# A nanobody against the helical face of a Crossiella phosphopantetheine-binding protein

A methionine stood out at this site, a long, flexible, greasy side chain on a helix that also carried charged residues. The target was a phosphopantetheine-binding protein from an unclassified Crossiella, possibly a single domain of it, and the binder was a nanobody. Nobody made or assayed these binders, so all structures and binding effects here are computed predictions.

Target sequence: MEMVWDARFEALLRDALDGLPEDAPLTGQAELAALGLSSIRAMALLVALEREFDVEFDVEELDADMFTSPDSLWHALSGLMSTASH

Starting nanobody: QVQLVESGGGVVQAGGSLRLSCAASGSDYPIDVMAWYRQAPGNVRRLVAAISTGGRMINYEDSVRGRFTISRDNAENTVSLQMNSLKPEDTAIYYCNVAANVRPIRGLEESWGQGTQVTVSS

Backbone model:
Amino acid sequence: MEMVWDARFEALLRDALDGLPEDAPLTGQAELAALGLSSIRAMALLVALEREFDVEFDVEELDADMFTSPDSLWHALSGLMSTASH
Amino acid sequence: QVQLVESGGGVVQAGGSLRLSCAASGSDYPIDVMAWYRQAPGNVRRLVAAISTGGRMINYEDSVRGRFTISRDNAENTVSLQMNSLKPEDTAIYYCNVAANVRPIRGLEESWGQGTQVTVSS
Repeated sequence: MEMVWDARFEALLRDALDGLPEDAPLTGQAELAALGLSSIRAMALLVALEREFDVEFDVEELDADMFTSPDSLWHALSGLMSTASH
Repeated sequence: QVQLVESGGGVVQAGGSLRLSCAASGSDYPIDVMAWYRQAPGNVRRLVAAISTGGRMINYEDSVRGRFTISRDNAENTVSLQMNSLKPEDTAIYYCNVAANVRPIRGLEESWGQGTQVTVSS
């Protein structure tokens, strides 16, 4: 099965979660808060994503809804990667 | 592992100011986020302010925005919280908290301080 998102994104997201077993699937609609994505973990995840994907999140446009699920976070990141490319 | 040393708590009159400081030592990895949480009696611990390593991402709880200022010194691995215009509602134990993503072996590492009491009298 092809992944919808980049494997690096999944690795970093899994690192930020606290309630997901290592071998459990991470579905696009999973509720990240229920999987342990606290406020500080979410900010640390954004820092790691900026570093890995060479993007900058717009801090004035950060929305709690972007952290709802892997799909919502990937959507935000993908938008930044499209804008950052030449 | 990471040791966090908090200072600056105490008793102050309403309208006064305090500056909290937290120094992180013993980290074998860069710290991505430093933060302050607080817990008032009978309440859950909640975020007060957080700051990223470059200082570009800063988040404040709505009730402290404009009154509190978070800053960090990356050379000293120190985070500070300047608290101005203090109110009795700010009375709480304030905790220093740090987080870093340490790939690939340790994932996200989080550490907490012991807490420092801030009491604001009316």

Numbering runs sequentially along each chain, without an antibody scheme. That methionine, the target's Met43, lay against the binder's Val33, Ala50 and Met57. Nearby, the binder's Asp32, Arg56 and Glu110 formed salt bridges with the target's Arg51, Glu50 and Arg41, respectively. Each mutant was built on the baseline, meaning the best design up to then, and compared with it. All changes were in the binder.

## CDR1 and CDR3 along the Ile40 to Arg51 helix

The first mutant changed valine 33 to methionine and alanine 99 to glutamate. Val33 had rested against the target's Ile40, Met43 and Ala44, and Ala99 against Ile40. The pair was predicted to weaken binding greatly. Met33 lost Ile40, Glu99 only grazed Arg41 and Ala44, and the binder's Glu110 lost its salt bridge. A carboxylate probably suited this greasy patch poorly, though either change could have been responsible.

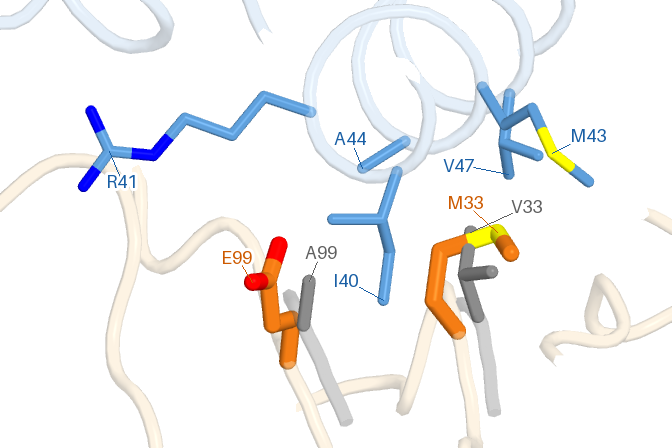
Valine 33 to methionine and alanine 99 to glutamate near Ile40, Met43 and Ala44, with old side chains gray, new ones orange and target residues blue. Only one of the repeated predictions is pictured each time, with dashes for its possible hydrogen bonds; the description keeps to bonds found in a majority of the models.

Asparagine 101, which touched the target's Ala48, was changed to histidine. This was predicted to be harmless but no real help. His101 reached Ala44 as well as Ala48, apparently too little extra contact to matter, and it was not kept.

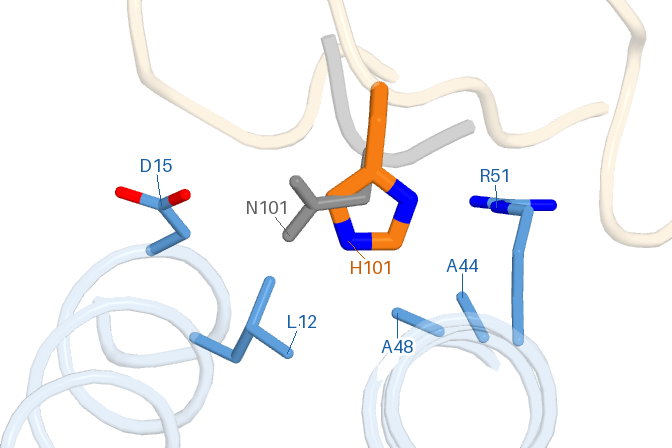
Asparagine 101 to histidine, with the target's Leu12, Ala44 and Ala48.

Next came aspartate 32 to tryptophan with asparagine 97 to serine. Asp32 had leaned on the target's Val47 while pairing with Arg51, and Asn97 had touched Ile40. The combination was computed to be unfavorable. Trp32 lay against Val47, Ala48 and Arg51 but could not form the salt bridge, while Ser97 made no lasting contact. The added surface seemingly did not repay those losses.

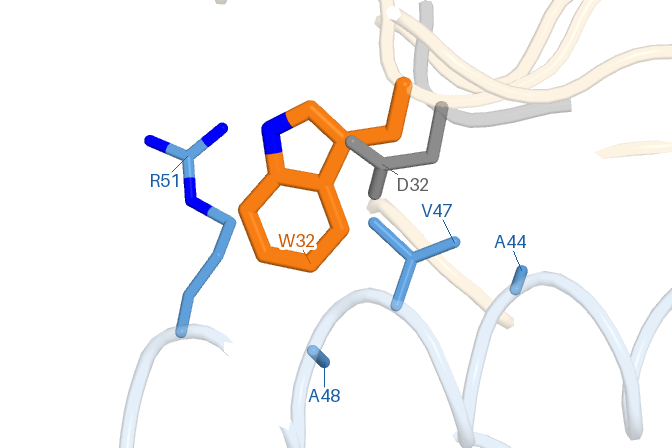
Aspartate 32 to tryptophan, with the target's Val47, Ala48 and Arg51.

Changing aspartate 32 to tyrosine and glutamate 110 to arginine replaced the partners of the target's Arg51 and Arg41. Binding was predicted to weaken sharply. The mutant could not be placed reliably, so its contacts were unknown. Removing both acids and adding a positive charge opposite an arginine was a plausible cause.

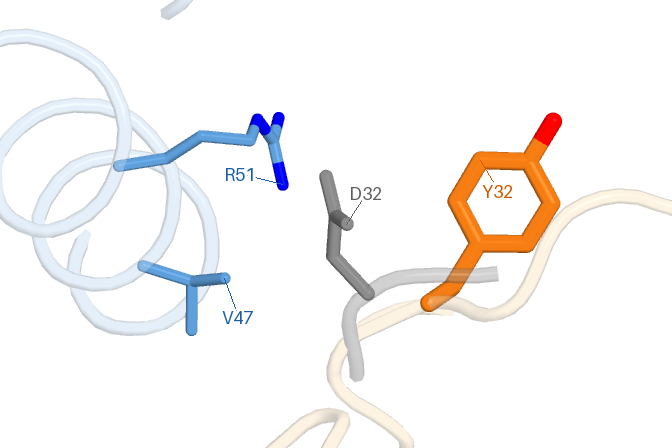
Aspartate 32 to tyrosine, laid onto the earlier design's pose beside the target's Val47 and Arg51.

Another mutant combined glycine 54 to serine with alanine 99 to leucine. Gly54 had no regular partner, and Ala99 touched only the target's Ile40. This was predicted to strengthen binding, and both changes entered the baseline. Leu99 spanned Ile40, Arg41 and Ala44, and the binder's Ser52 met Met43, although Asn97, Asn101 and Leu108 each gave up some contact. Ser54 stayed clear of the target, so better hydrophobic filling by leucine was the likelier explanation, though it was never isolated.

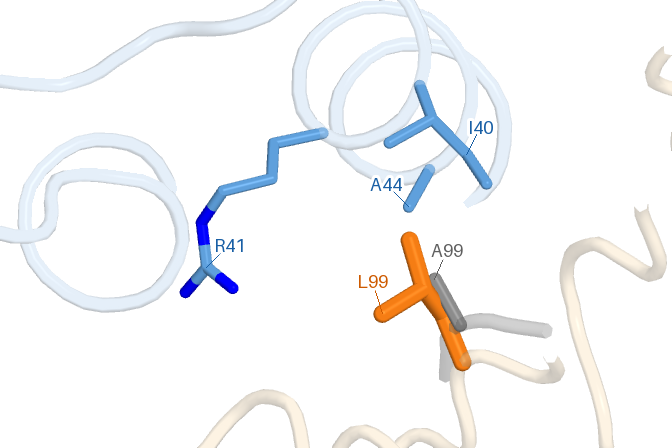
Alanine 99 to leucine, with the target's Ile40, Arg41 and Ala44.

## The edges of the site, near Val47 and Asp15

Threonine 53 in CDR2, which just brushed the target's Val47, was changed to tyrosine. The change was predicted to be helpful and was carried forward. Tyr53 also only brushed Val47, while the binder's Leu108 regained its contact with Arg41. The local contacts did not explain the gain.

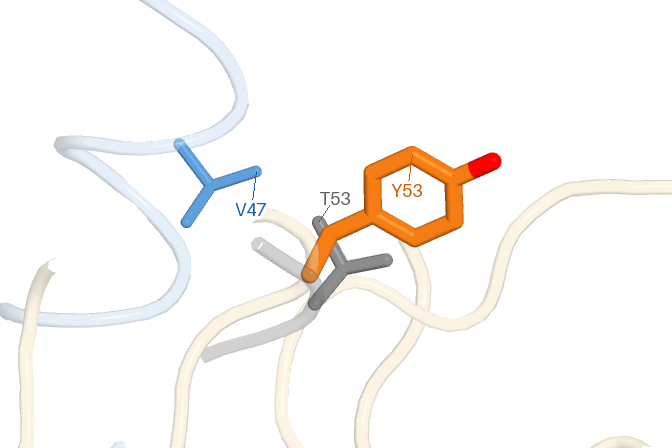
Threonine 53 to tyrosine, with the target's Val47.

Aspartate 32 to glutamate was then paired with leucine 108 to tryptophan. Asp32 still met the target's Val47 and Arg51, and Leu108 covered Arg41 and Ala44. The result was computed to be highly unfavorable. Glu32 kept the salt bridge but left Val47, and Trp108 traded Arg41 for Ala16. The binder's Tyr37, Ser52 and Leu99 lost contacts too, suggesting that the larger side chains disturbed the fit across the helix.

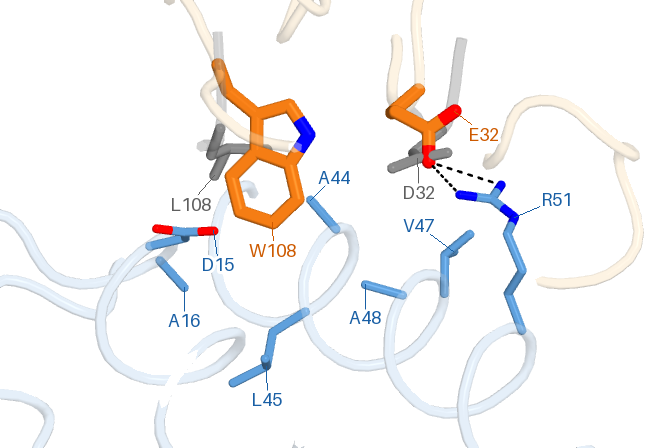
Leucine 108 to tryptophan and aspartate 32 to glutamate, with the target's Ala16, Ala44, Val47 and Arg51.

Alanine 35 to methionine and glycine 107 to arginine enlarged residues that had only skimmed the target's Ile40 and Asp15, respectively. Together they were predicted to be very harmful. Met35 reached Ile40, but the binder's Val33 and Tyr37 lost it, as though crowded out. Arg107 lay against Asp15 without forming a salt bridge, so opposite charges alone did not ensure a pairing.

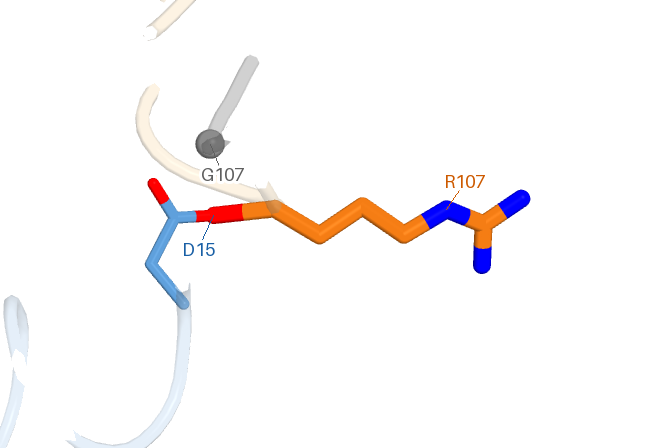
Glycine 107 to arginine, with the target's Asp15.

## Around Ile40, Met43 and Arg51

The next mutant carried aspartate 32 to serine and leucine 99 to phenylalanine. Asp32 had held the target's Val47 and Arg51, and Leu99 had covered Ile40, Arg41 and Ala44. A large loss of binding was predicted. Ser32 kept only Val47, while Phe99 touched the same residues as leucine. The binder's Leu108 slipped off Arg41, and new backbone hydrogen bonds from Gly107 and Leu108 to the target's Asp15 apparently could not compensate for the missing salt bridge and altered packing.

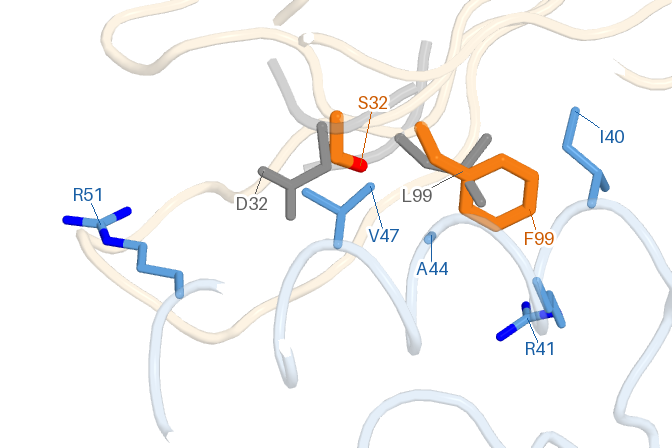
Leucine 99 to phenylalanine and aspartate 32 to serine, with the target's Ile40, Arg41, Val47 and Arg51.

Alanine 50, which sat against the target's Met43, was changed to isoleucine, along with leucine 99 to lysine in the Ile40 patch. This was computed to be strongly unfavorable, and no trustworthy binding position emerged. Isoleucine may have crowded Met43, or lysine may have been repelled by Arg41.

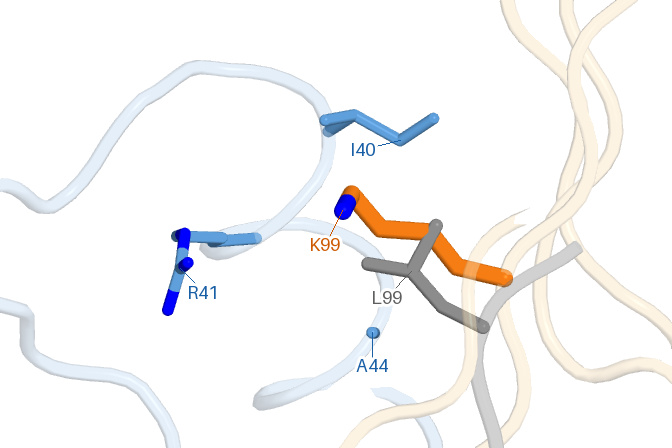
Leucine 99 to lysine, with the target's Ile40, Arg41 and Ala44.

On its own, aspartate 32 to glycine removed the side chain that met the target's Val47 and Arg51. It was predicted to weaken binding severely. Gly32 hardly reached Val47 and made no salt bridge. This single change pointed directly to the value of Asp32, although glycine may also have loosened CDR1.

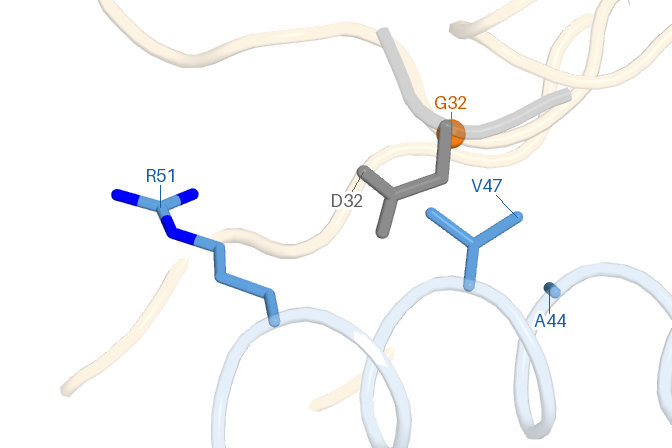
Aspartate 32 to glycine, with the target's Ala44, Val47 and Arg51.

Aspartate 32 to valine, again at the Val47 and Arg51 contact, came with isoleucine 51 to leucine, at a residue in marginal contact with the target's Met43. The two were predicted to be very harmful. Val32 touched Ala44 and Val47, and Leu51 stayed marginal. The binder's Glu110 regained its bridge to Arg41, but Leu99 and Leu108 each lost a contact. Hydrophobic packing at position 32 seemed a poor substitute for the charge.

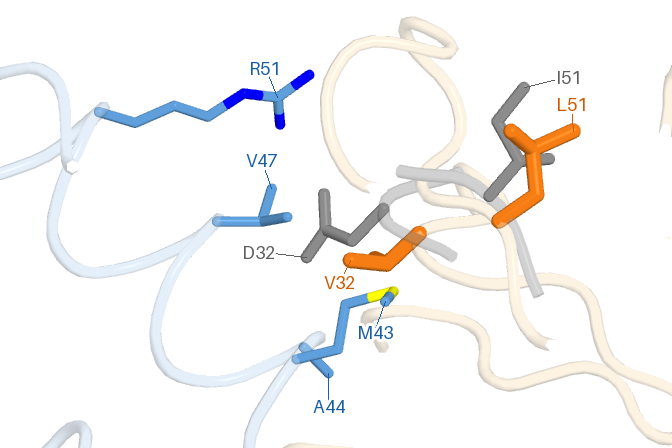
Aspartate 32 to valine and isoleucine 51 to leucine, with the target's Met43, Ala44, Val47 and Arg51.

Aspartate 32 to glutamate returned, this time with leucine 99 to glutamine, altering the partner of the target's Arg51 and the residue over Ile40, Arg41 and Ala44. The mutant was computed to be markedly unfavorable. Glu32 retained the salt bridge and touched Ala44 and Val47, whereas Gln99 kept only Ile40. Lost hydrophobic coverage was the more visible problem, but a cost from the longer acid could not be excluded.

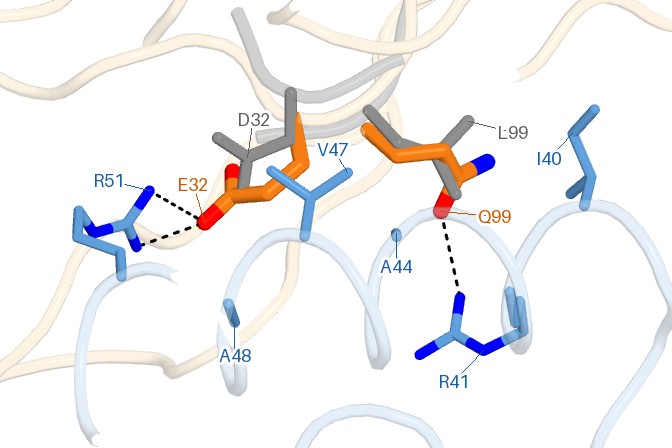
Aspartate 32 to glutamate and leucine 99 to glutamine, with the target's Ile40, Arg41, Ala44 and Arg51.

Leucine 99 to arginine changed the same residue over Ile40, Arg41 and Ala44, with nothing else altered. Binding was predicted to weaken. Arg99 still lay against Ile40 but lost the other packing and brought its charge close to the target's Arg41. Repulsion and poorer coverage probably both contributed.

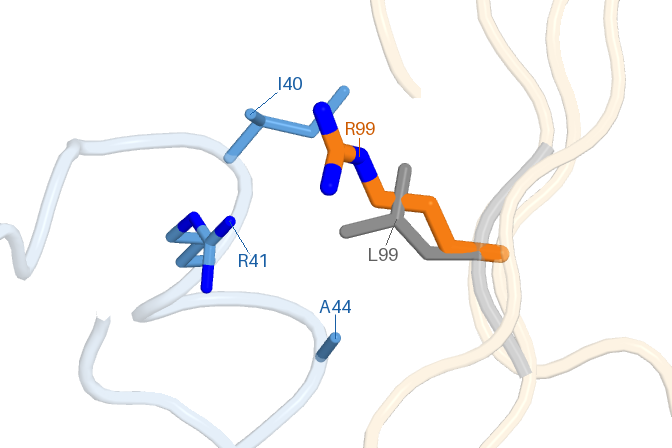
Leucine 99 to arginine, with the target's Ile40, Arg41 and Ala44.

Aspartate 32 to arginine reversed the charge facing the target's Arg51, while serine 52 to tyrosine enlarged a residue touching Met43. This mutant was predicted to be severely harmful. Its placement was too uncertain for contacts to be read, though charge repulsion and crowding at Met43 were both reasonable suspects.

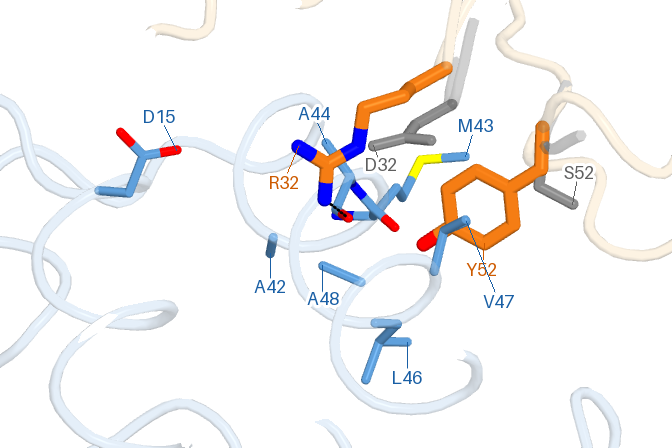
Aspartate 32 to arginine and serine 52 to tyrosine, with the target's Met43, Ala44 and Val47.

Aspartate 32 to serine was then made alone, replacing the acid that met the target's Val47 and Arg51. It was computed to be unfavorable. Ser32 touched Ala44 and Val47 without a salt bridge. The penalty was smaller than with glycine, perhaps because some packing survived. It was also smaller than when Phe99 accompanied this serine, suggesting that phenylalanine had carried a cost of its own.

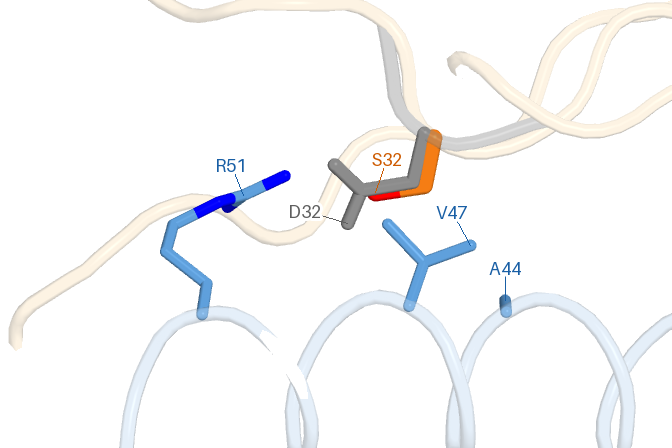
Aspartate 32 to serine, with the target's Ala44, Val47 and Arg51.

Valine 33 to proline and alanine 50 to leucine both altered neighbors of the target's Met43, with Val33 also covering Ile40 and Ala44. They were predicted to weaken binding greatly. The nanobody shifted, leaving Pro33 on Val47 and Leu50 over the surface that Val33 had occupied. The binder's Asp32, Tyr37 and Ser52 lost packing, and its Arg46 paired with the target's Asp18 but also approached Arg41. Extra bulk or a distorted CDR1 could have forced the move.

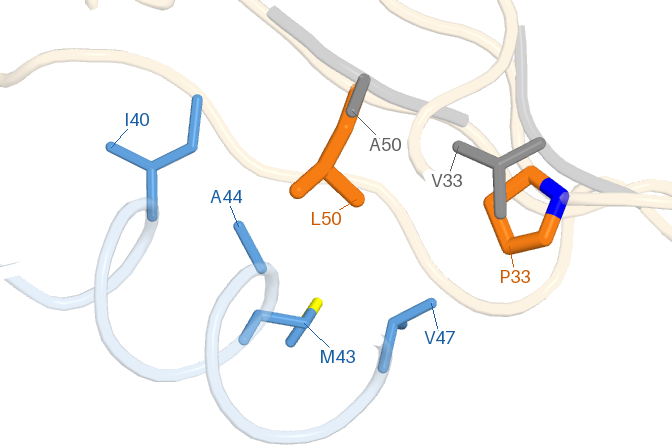
Alanine 50 to leucine and valine 33 to proline near the target's Ile40, Met43, Ala44 and Val47, with the old binder laid onto the new pose.

## CDR3 and the surface around Leu12

Asparagine 101 to tyrosine was combined with isoleucine 105 to proline. In this baseline, Asn101 was hydrogen-bonded to the target's Asp15, and Ile105 had no stable contact. The pair was predicted to strengthen binding and became the new baseline. Tyr101 nestled among Leu12, Ala44, Leu45 and Ala48 and formed a hydrogen bond to the Leu12 backbone. It thus reached hydrophobic surface that histidine had not, which probably explained the gain. Pro105 stayed off the target but may have helped by stiffening the loop.

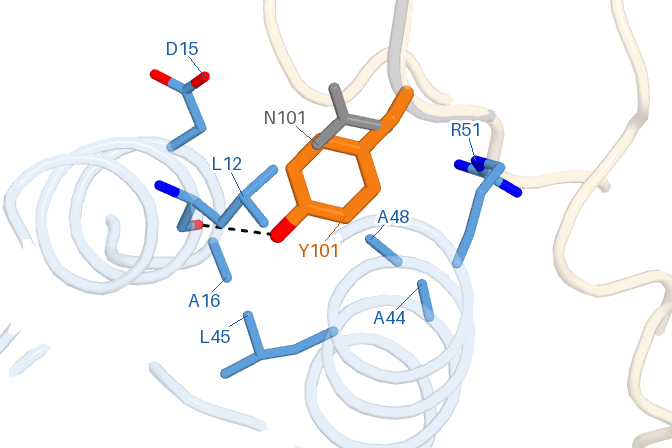
Asparagine 101 to tyrosine, with the target's Leu12, Ala44, Leu45 and Ala48.

Alanine 100 to isoleucine and glutamate 109 to isoleucine involved residues with no steady hold on the target. They were computed to be neutral and were not kept. Neither isoleucine made lasting contact, so the added hydrophobic surface presumably had nothing to bury against.

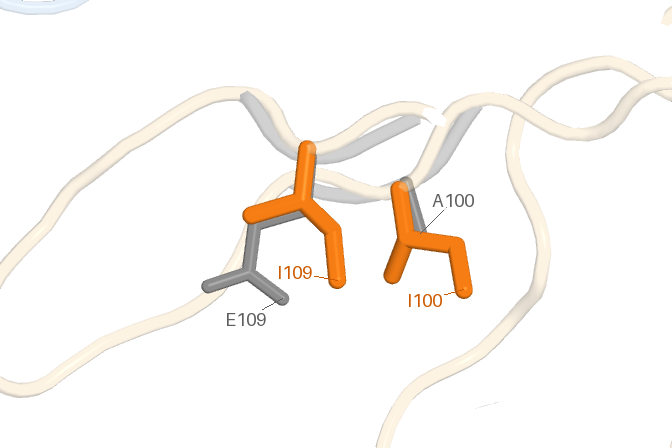
Alanine 100 to isoleucine and glutamate 109 to isoleucine, with no target residue close enough to draw.

## What the target wants from a binder

The best design carried Tyr53, Ser54, Leu99, Tyr101 and Pro105. It had a confidently modelled interface and was predicted to bind far better than the starting nanobody.

Its sequence: QVQLVESGGGVVQAGGSLRLSCAASGSDYPIDVMAWYRQAPGNVRRLVAAISYSGRMINYEDSVRGRFTISRDNAENTVSLQMNSLKPEDTAIYYCNVLAYVRPPRGLEESWGQGTQVTVSS

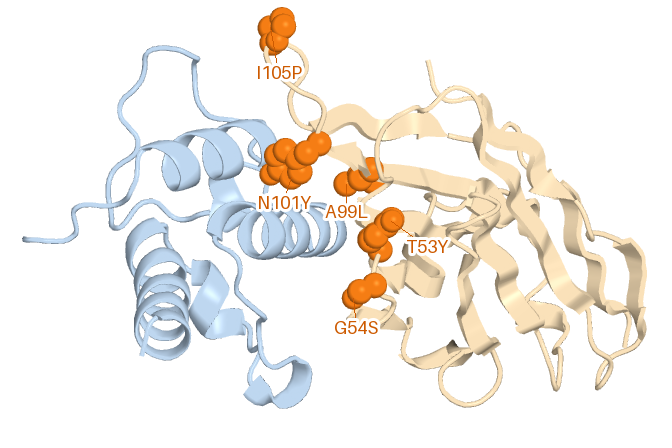
The whole final complex, with the target pale blue, the binder pale orange and side chains that differ from the start as orange spheres.

The predictions favored a close hydrophobic fit along the helix, with charge pairs at its edge. At binder position 99 they preferred leucine over the target's Ile40, Arg41 and Ala44, and mutants with charged, polar or aromatic residues there fared worse. At 101 they favored tyrosine, in company with Pro105, its ring filling the space by Leu12 and Leu45 while it hydrogen-bonded to the backbone. Tyr53 was favored for no clear structural reason.

Position 32 did best as aspartate, touching the target's Val47 and pairing with Arg51. Even glutamate, tried only alongside other changes, never matched it. The binder's Arg56, paired with the target's Glu50, and Met57, against Met43 and Leu46, also carried the interface but were never varied.

Around the target's Ile40 and Met43, the predictions favored keeping Val33, Ala35, Ala50 and Ser52 compact, with Leu108 nearby, although that evidence came from paired changes. They argued against extra bulk at those positions and against positive charge facing Arg41 or Arg51, and they offered no reward for hydrophobic side chains at 100 and 109, which did not reach the target.